The starting design was an 85-residue helical minibinder with no confidently predicted position on its target, a HicA family toxin of a type II toxin-antitoxin system from Hymenobacteraceae. All structures and binding outcomes here were computed, and none was measured.

Target: MSNYRWKSPMTSKEVIKELNRNGWDFVSQKGSHKKYRKNGINCIVADHGNNNIPTGTLNSIKKSVSLAESKGEK

Starting design: LSEEVKEEVKNKLEELKGMSFTEFLEFIVDDEDEDEVVNKIMDELFSKYDDRLDDLEQRYYNNGEEAQDEIIELIDEMIEDVEEM

This is the structural model for those sequences.
Amino acid sequence: MSNYRWKSPMTSKEVIKELNRNGWDFVSQKGSHKKYRKNGINCIVADHGNNNIPTGTLNSIKKSVSLAESKGEK
Amino acid sequence: LSEEVKEEVKNKLEELKGMSFTEFLEFIVDDEDEDEVVNKIMDELFSKYDDRLDDLEQRYYNNGEEAQDEIIELIDEMIEDVEEM
């Protein structure tokens, strides 16, 4: 059972922490963009530390996370 | 910096001009070359332009904005940086 502590706003560091807590694997990095993978779904996060992630980008991350978790339930 | 390395980096950057934004992000994060100097230069370029990439990403996901002309402009700036190395 996954447990994500989403909020608005949310920093890059907080998002990455949630991915790590919920079993996402770090895959690769280019510049600040870090790729994580779970259940065959990729999620790319620009790591700017304690800076907030823009709302549209955060929503895209949440969609990727939701997709990965729905695949893992099967 | 050898001309062969510059040409390889420029070739990779030119390939990006035909991609959608999501293909563009997947390509750059997954990109890897046998030549570690090429990999280092690609990493430095995308780090330098991170803020513009983040802005384009938000405009894409939040507004549905394709911003293709701005992606091409960004790539051309990267190519100019390579030529000056």
């Amino acid at each position: 059972m996954s447990n994500y502590r989403w909020k608005s706003p949310m920093t890059s560091k907080e998002v990455i922490k949630e991915l790590n807590r919920n079993g996402w694997d770090f895959v690769s990095q280019k510049g600040s963009h870090k790729k994580y993978r779970k259940n065959g779904i990729n999620c790319i996060v620009a790591d700017h530390g304690n800076n907030n992630i823009p709302t549209g980008t955060l929503n895209s991350i949440k969609k990727s996370v939701s997709l990965a978790e729905s695949k893992g339930e099967k | 910096l050898s001309e062969e390395v510059k040409e390889e980096v420029k070739n990779k950057l030119e390939e990006l001009k035909g991609m959608s934004f999501t293909e563009f992000l997947e390509f750059i994060v997954d990109d890897e070359d046998e030549d570690e100097v090429v990999n280092k230069i690609m990493d430095e370029l995308f780090s330098k332009y991170d803020d513009r990439l983040d802005d384009l990403e938000q405009r894409y996901y939040n507004n549905g904005e394709e911003a293709q002309d701005e992606i091409i402009e960004l790539i051309d700036e990267m190519i100019e940086d390579v030529e000056e190395m």

The first mutant, with isoleucine in place of Met42 in the binder's third helix, was predicted to keep about the affinity of the incumbent, the best design so far. Neither had a dependable pose, so no contacts could be compared, and the start was retained.

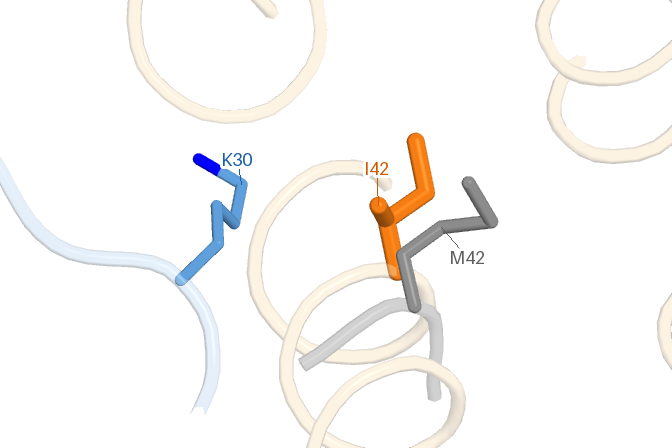
Isoleucine in place of Met42 beside target Lys30, with the old side chain gray, the new one orange and the target blue. Here and below, any dashes link polar atoms that lie close in one sampled model; the text goes by what most predictions agree on, which may be fewer bonds.

Aspartate in place of Glu26, in the second helix, with methionine in place of Asp43, in the third, seemed binding-neutral in the prediction. The binder's placement remained uncertain, and neither mutation was kept.

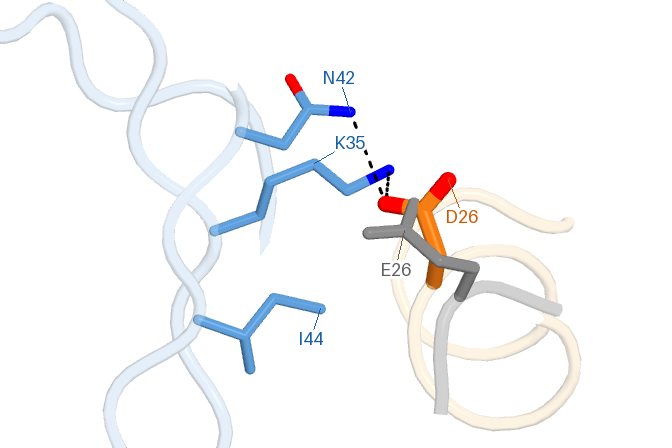
Aspartate in place of Glu26, with target Lys35, Asn42 and Ile44.

In the presence of aspartate in place of Asn39, in the third helix, predicted binding appeared enhanced. A confident pose emerged, with the new carboxylate forming a salt bridge to the target's Lys30. Adding a negative charge at nearly constant size probably helped anchor the binder, and this mutant became the incumbent.

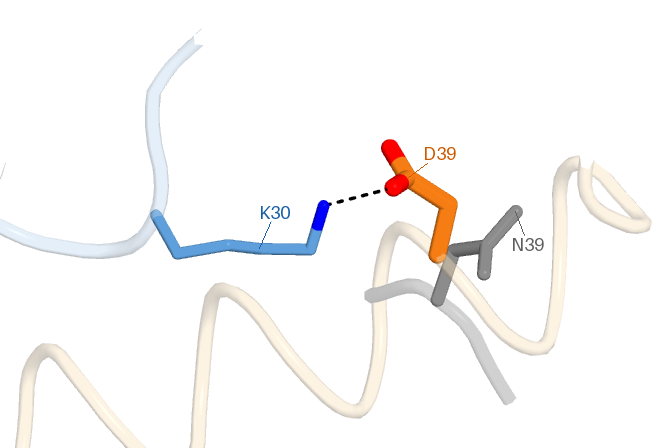
Aspartate in place of Asn39, with target Lys30.

Carrying leucine in place of Val29 and proline in place of Gln58, the binder was expected to attach less firmly. Val29, in the second helix, had lain against the target's Ser28, Gln29, His33 and Lys35, with backbone hydrogen bonds to Ser28 and Lys35. Gln58, in the third, had rested on the target's Pro54. The pose became uncertain and both mutations were dropped. Proline may have disturbed the helix, but its effect was not isolated.

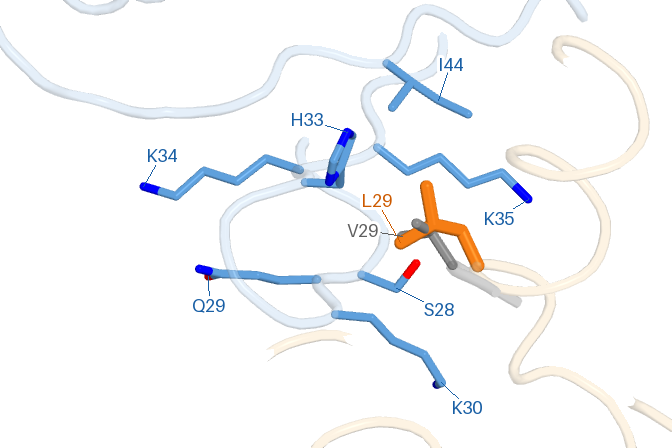
Leucine in place of Val29, with target residues including Ser28, His33 and Lys35.

The mutant with glutamine in place of both Val29 and Glu57 was predicted to lose much of its affinity. It put a polar amide at a packed position and removed the charge from a third-helix residue that had hydrogen-bonded to the target's His33. No reliable pose remained, and the incumbent stood.

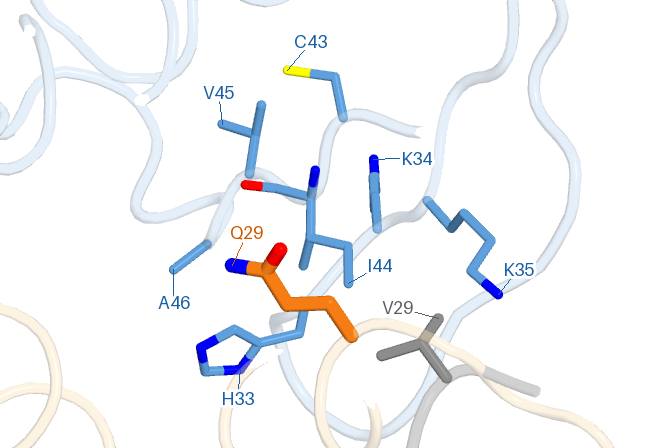
Glutamine in place of Val29, laid onto the earlier pose near target His33, Lys35 and Ile44.

Phenylalanine in place of Tyr60 seemed to make little difference to modelled binding. Neither ring at this third-helix position touched the target consistently, which may explain why the hydroxyl was dispensable. The incumbent kept its tyrosine.

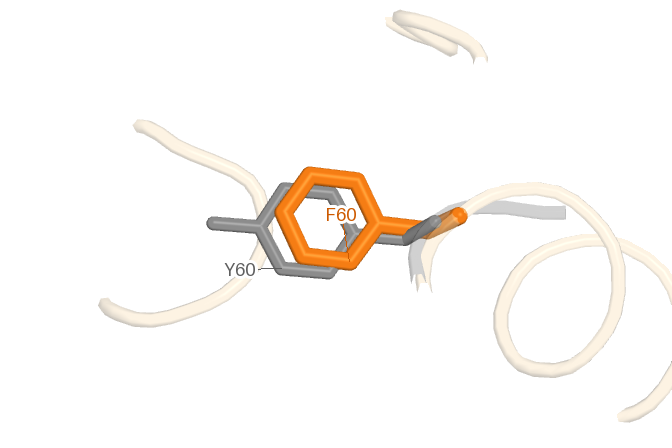
Phenylalanine in place of Tyr60, with no target residue close enough to draw.

With aspartate in place of Glu57 and proline in place of Gln58, computed binding appeared greatly diminished. The mutant had no trustworthy pose and was discarded. The shorter acid may have fallen short of the target's His33, or proline, which lacks a backbone amide hydrogen, may have distorted the helix near the target's Pro54.

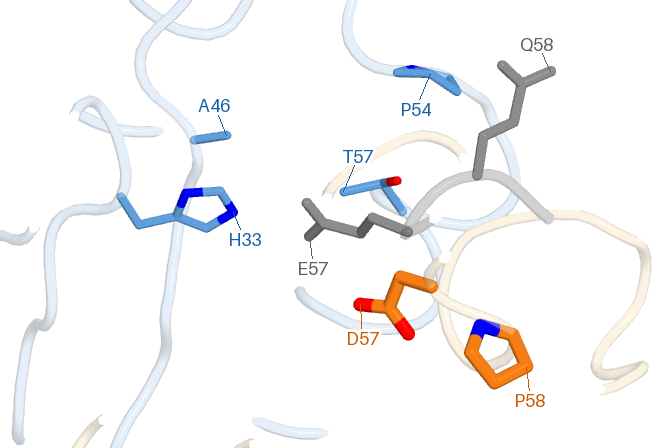
Aspartate in place of Glu57 and proline in place of Gln58, with target His33, Ala46, Pro54 and Thr57.

Carrying only glutamine in place of Val29, the binder was predicted to attach far less firmly. This mutation alone was enough to unsettle the pose, suggesting that the patch around the target's His33 and Lys35 needed a nonpolar partner. Valine stayed.

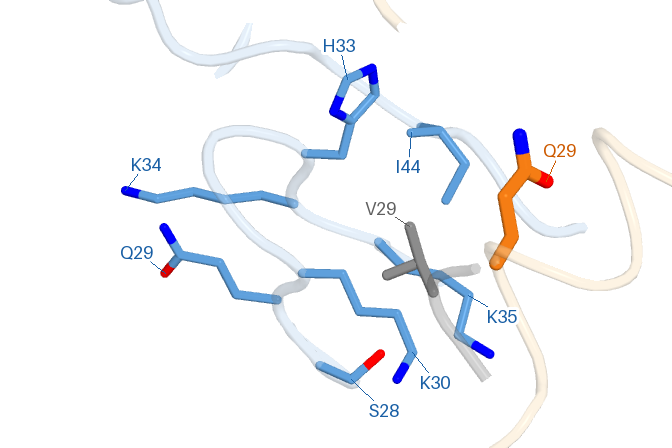
Glutamine in place of Val29, with target residues including Gln29, His33 and Lys35.

The mutant with methionine in place of Phe46 and phenylalanine in place of Tyr60 was predicted to gain affinity. In the third helix, Phe46 had only grazed the target's Lys30 and Gly31, whereas flexible methionine settled against Lys30 and His33. Phe60 still made no lasting contact and had been neutral alone, so methionine was the likelier cause. The binder's Val29 and Asp30 also gained contacts with target Lys30, although Val29 and Gln58 lost some packing. Both mutations were carried forward.

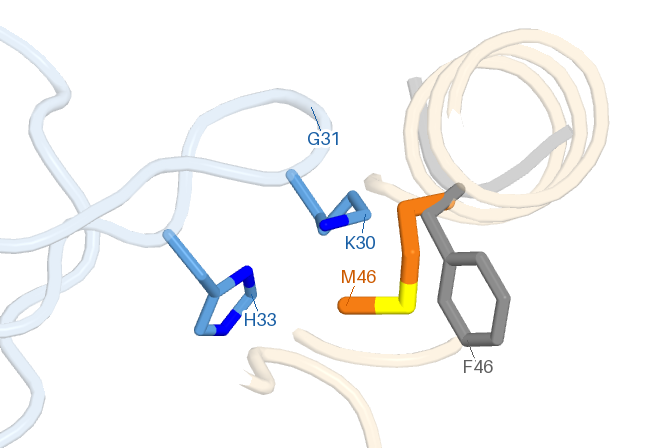
Methionine in place of Phe46, with target Lys30, Gly31 and His33.

Glutamine in place of Met46 seemed to hurt predicted binding badly, and left the binder without a clear pose. Glutamine is about as long as methionine, so its polarity was probably what suited the target's Lys30 and His33 so poorly. Methionine was retained.

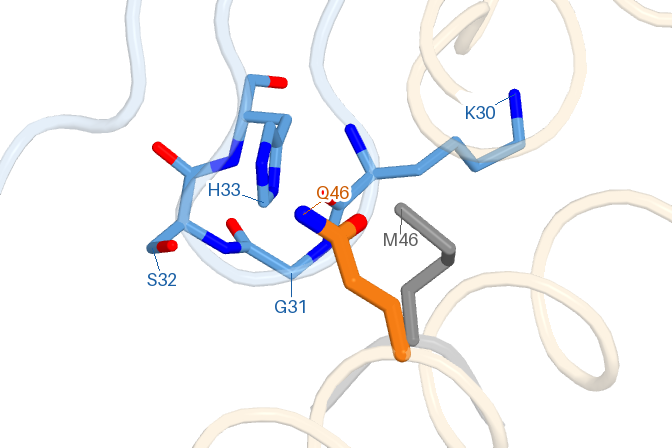
Glutamine in place of Met46, laid onto the earlier pose near target Lys30, Gly31, Ser32 and His33.

In the presence of alanine in place of Leu25 and asparagine in place of both Asp31 and Asp50, modelled binding appeared sharply diminished. Leu25, in the second helix, had brushed the target's His33 and Ile44. Asp31, in the following loop, had packed against target Val27 and formed salt bridges to Lys35 and Arg37, while Asp50, in the third helix, had hydrogen-bonded to target Ser32. The pose was lost and the set rejected, with no way to apportion the blame.

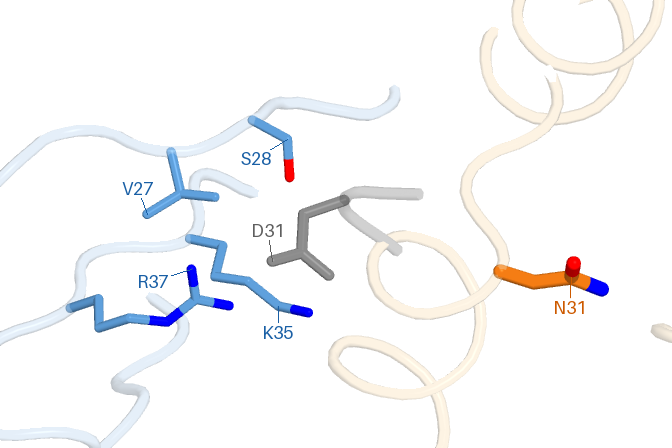
Asparagine in place of Asp31, laid onto the earlier pose near target Val27, Ser28, Lys35 and Arg37.

Carrying phenylalanine in place of Glu34, in the same loop, the binder was expected to attach less firmly. The glutamate had no persistent contact, and the ring packed against the target's Lys30. However, the binder's Asp30 lost its salt bridge to that lysine, and its backbone hydrogen bond to target Ser28 passed to Val29. The exchange apparently cost more than it returned, and the incumbent stood.

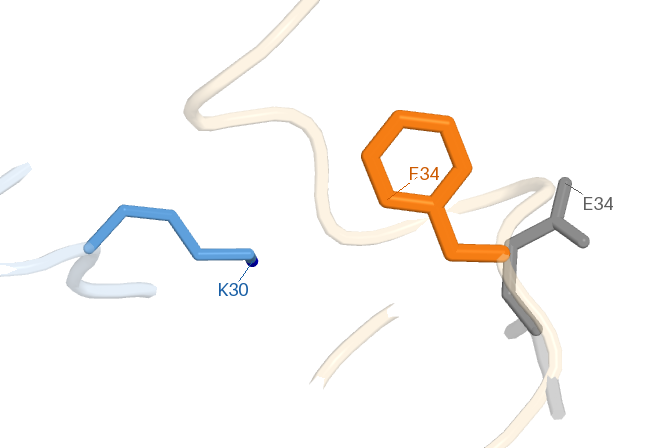
Phenylalanine in place of Glu34, with target Lys30.

The mutant with leucine in place of Val29, proline in place of Asp31 and threonine in place of Gln58 was predicted to gain affinity. Leucine kept valine's packing on the target's Gln29, Lys30 and His33 and also reached Lys35 and Ile44. Proline gave up the aspartate's salt bridges but lay against target Val27 and Ser28, and threonine, like glutamine, only skimmed target Pro54. The binder's Glu26 now paired with target Lys35 and Ile28 made a backbone hydrogen bond to target Lys30, while Asp30 lost its salt bridge and backbone bond. Broader nonpolar packing may have helped, though no mutation could be credited alone. All three were kept.

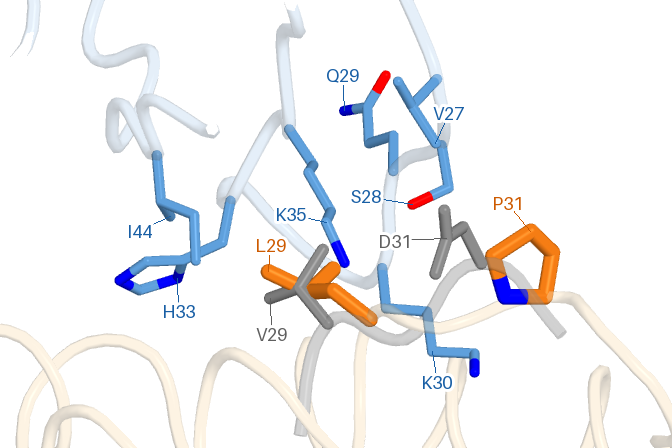
Leucine in place of Val29 and proline in place of Asp31, with target residues including Val27, Ser28, Lys35 and Ile44.

Asparagine in place of Ser20, with histidine in place of Asp54, seemed to help computed binding. Loop position 20 had no stable target contact either way. In the third helix, histidine kept the aspartate's packing against the target's His48 but not its hydrogen bond, a role the binder's Asp50 took up. The binder also lost Pro31's packing on Ser28, a salt bridge from Glu34 to Lys30 and Glu57's bond to His33, so the contacts did not readily explain the gain. This mutant became the incumbent.

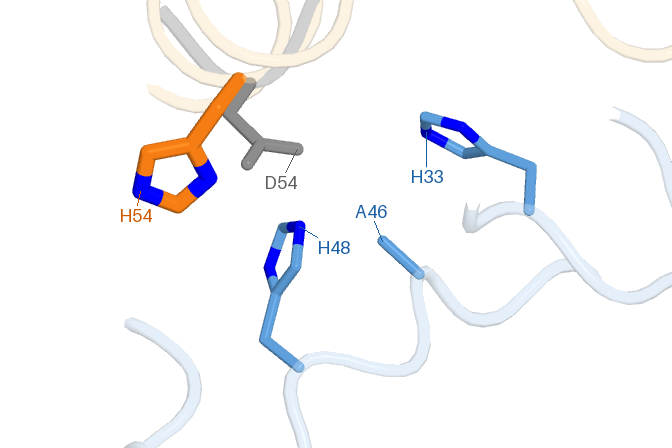
Histidine in place of Asp54, with target His33, Ala46 and His48.

With serine in place of Glu26 and leucine in place of Ile28, predicted binding appeared greatly diminished. Glu26 had formed a salt bridge to the target's Lys35, hydrogen-bonded to Asn42 and packed on Asn42 and Ile44; short, neutral serine offered only a backbone bond to Lys35. Leu28 hardly met target Lys30, losing isoleucine's backbone bond. New third-helix contacts with target Ser32 and His33 apparently could not compensate, and both mutations were dropped.

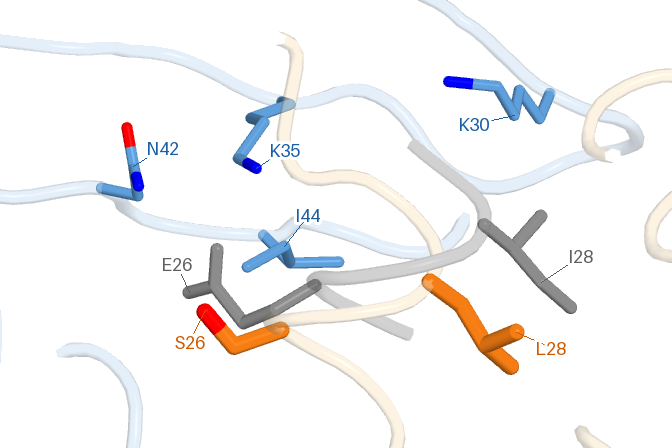
Serine in place of Glu26 and leucine in place of Ile28, with target Lys30, Lys35, Asn42 and Ile44.

Carrying tyrosine in place of Glu14, in the first helix, the binder was expected to attach far less firmly. Its pose became unreliable, although Glu14 had made no regular target contact, so the interface offered no explanation. Glutamate stayed.

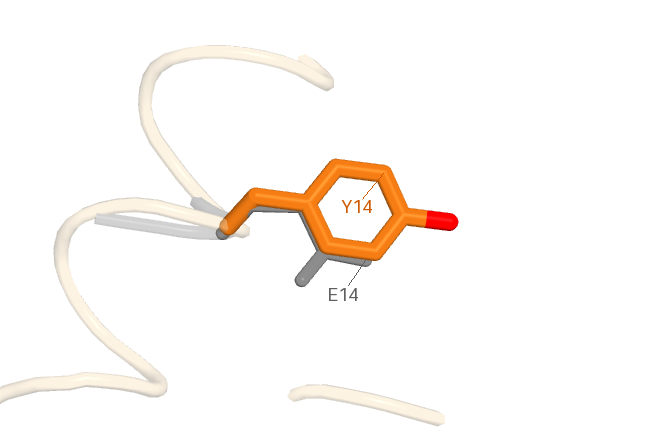
Tyrosine in place of Glu14, laid onto the earlier pose, with no target residue close enough to draw.

The mutant with phenylalanine in place of Glu34, made on the current incumbent, was predicted to gain affinity and was kept. The ring again packed on the target's Lys30, replacing a glutamate with no steady partner, while the binder's Pro31 and Glu57 regained their contacts with target Ser28 and His33. This time Asp30 had no salt bridge left to lose, which may explain the reversal.

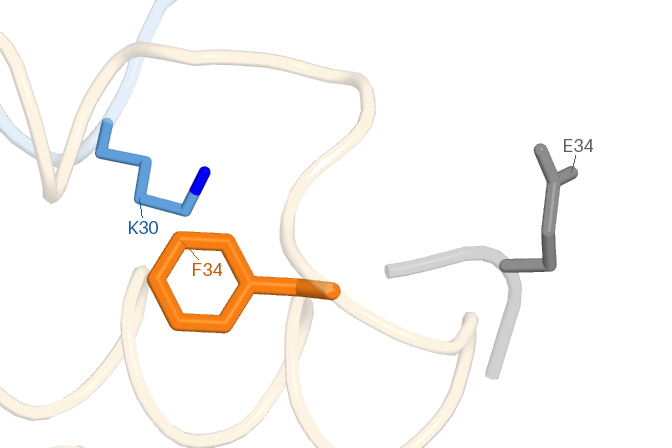
Phenylalanine in place of Glu34 beside target Lys30, with the old binder laid onto the new pose.

That mutant was the best overall, with a confident interface and far better predicted binding than the start. It carried Asn20, Leu29, Pro31, Phe34, Asp39, Met46, His54, Thr58 and Phe60.

Final design: LSEEVKEEVKNKLEELKGMNFTEFLEFILDPEDFDEVVDKIMDELMSKYDDRLHDLETRFYNNGEEAQDEIIELIDEMIEDVEEM

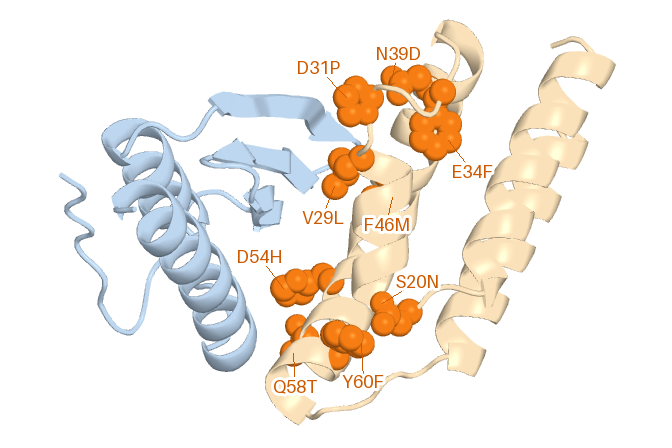
The final complex, with the target pale blue, the binder pale orange and side chains that differ from the start as orange spheres.

The predictions favored a binder that surrounded the target's Lys30, with an acid at binder position 39 for its charge and Ile28, Leu29, Phe34, Met42 and Met46 packed against it. Positions 29 and 46 also covered target His33 and did best with nonpolar side chains. The favored design had a long acid at 26 for target Lys35 and Asn42, and proline at loop position 31 against target Val27 and Ser28. Along its third helix, Asp50 bonded to target Ser32 and His48, His54 packed on His48 and Pro54, Glu57 bonded to His33, and Tyr61 and Asn62 met the target helix bearing Thr57, although these roles were not tested singly.

The predictions disfavored glutamine at 29 or 46 and tyrosine at 14, along with combinations that put proline at 58, shortened Glu26 while changing Ile28, or trimmed Leu25 while neutralizing Asp31 and Asp50. They favored an aromatic ring at 34 only in the later design, where it displaced no salt bridge to the target's Lys30.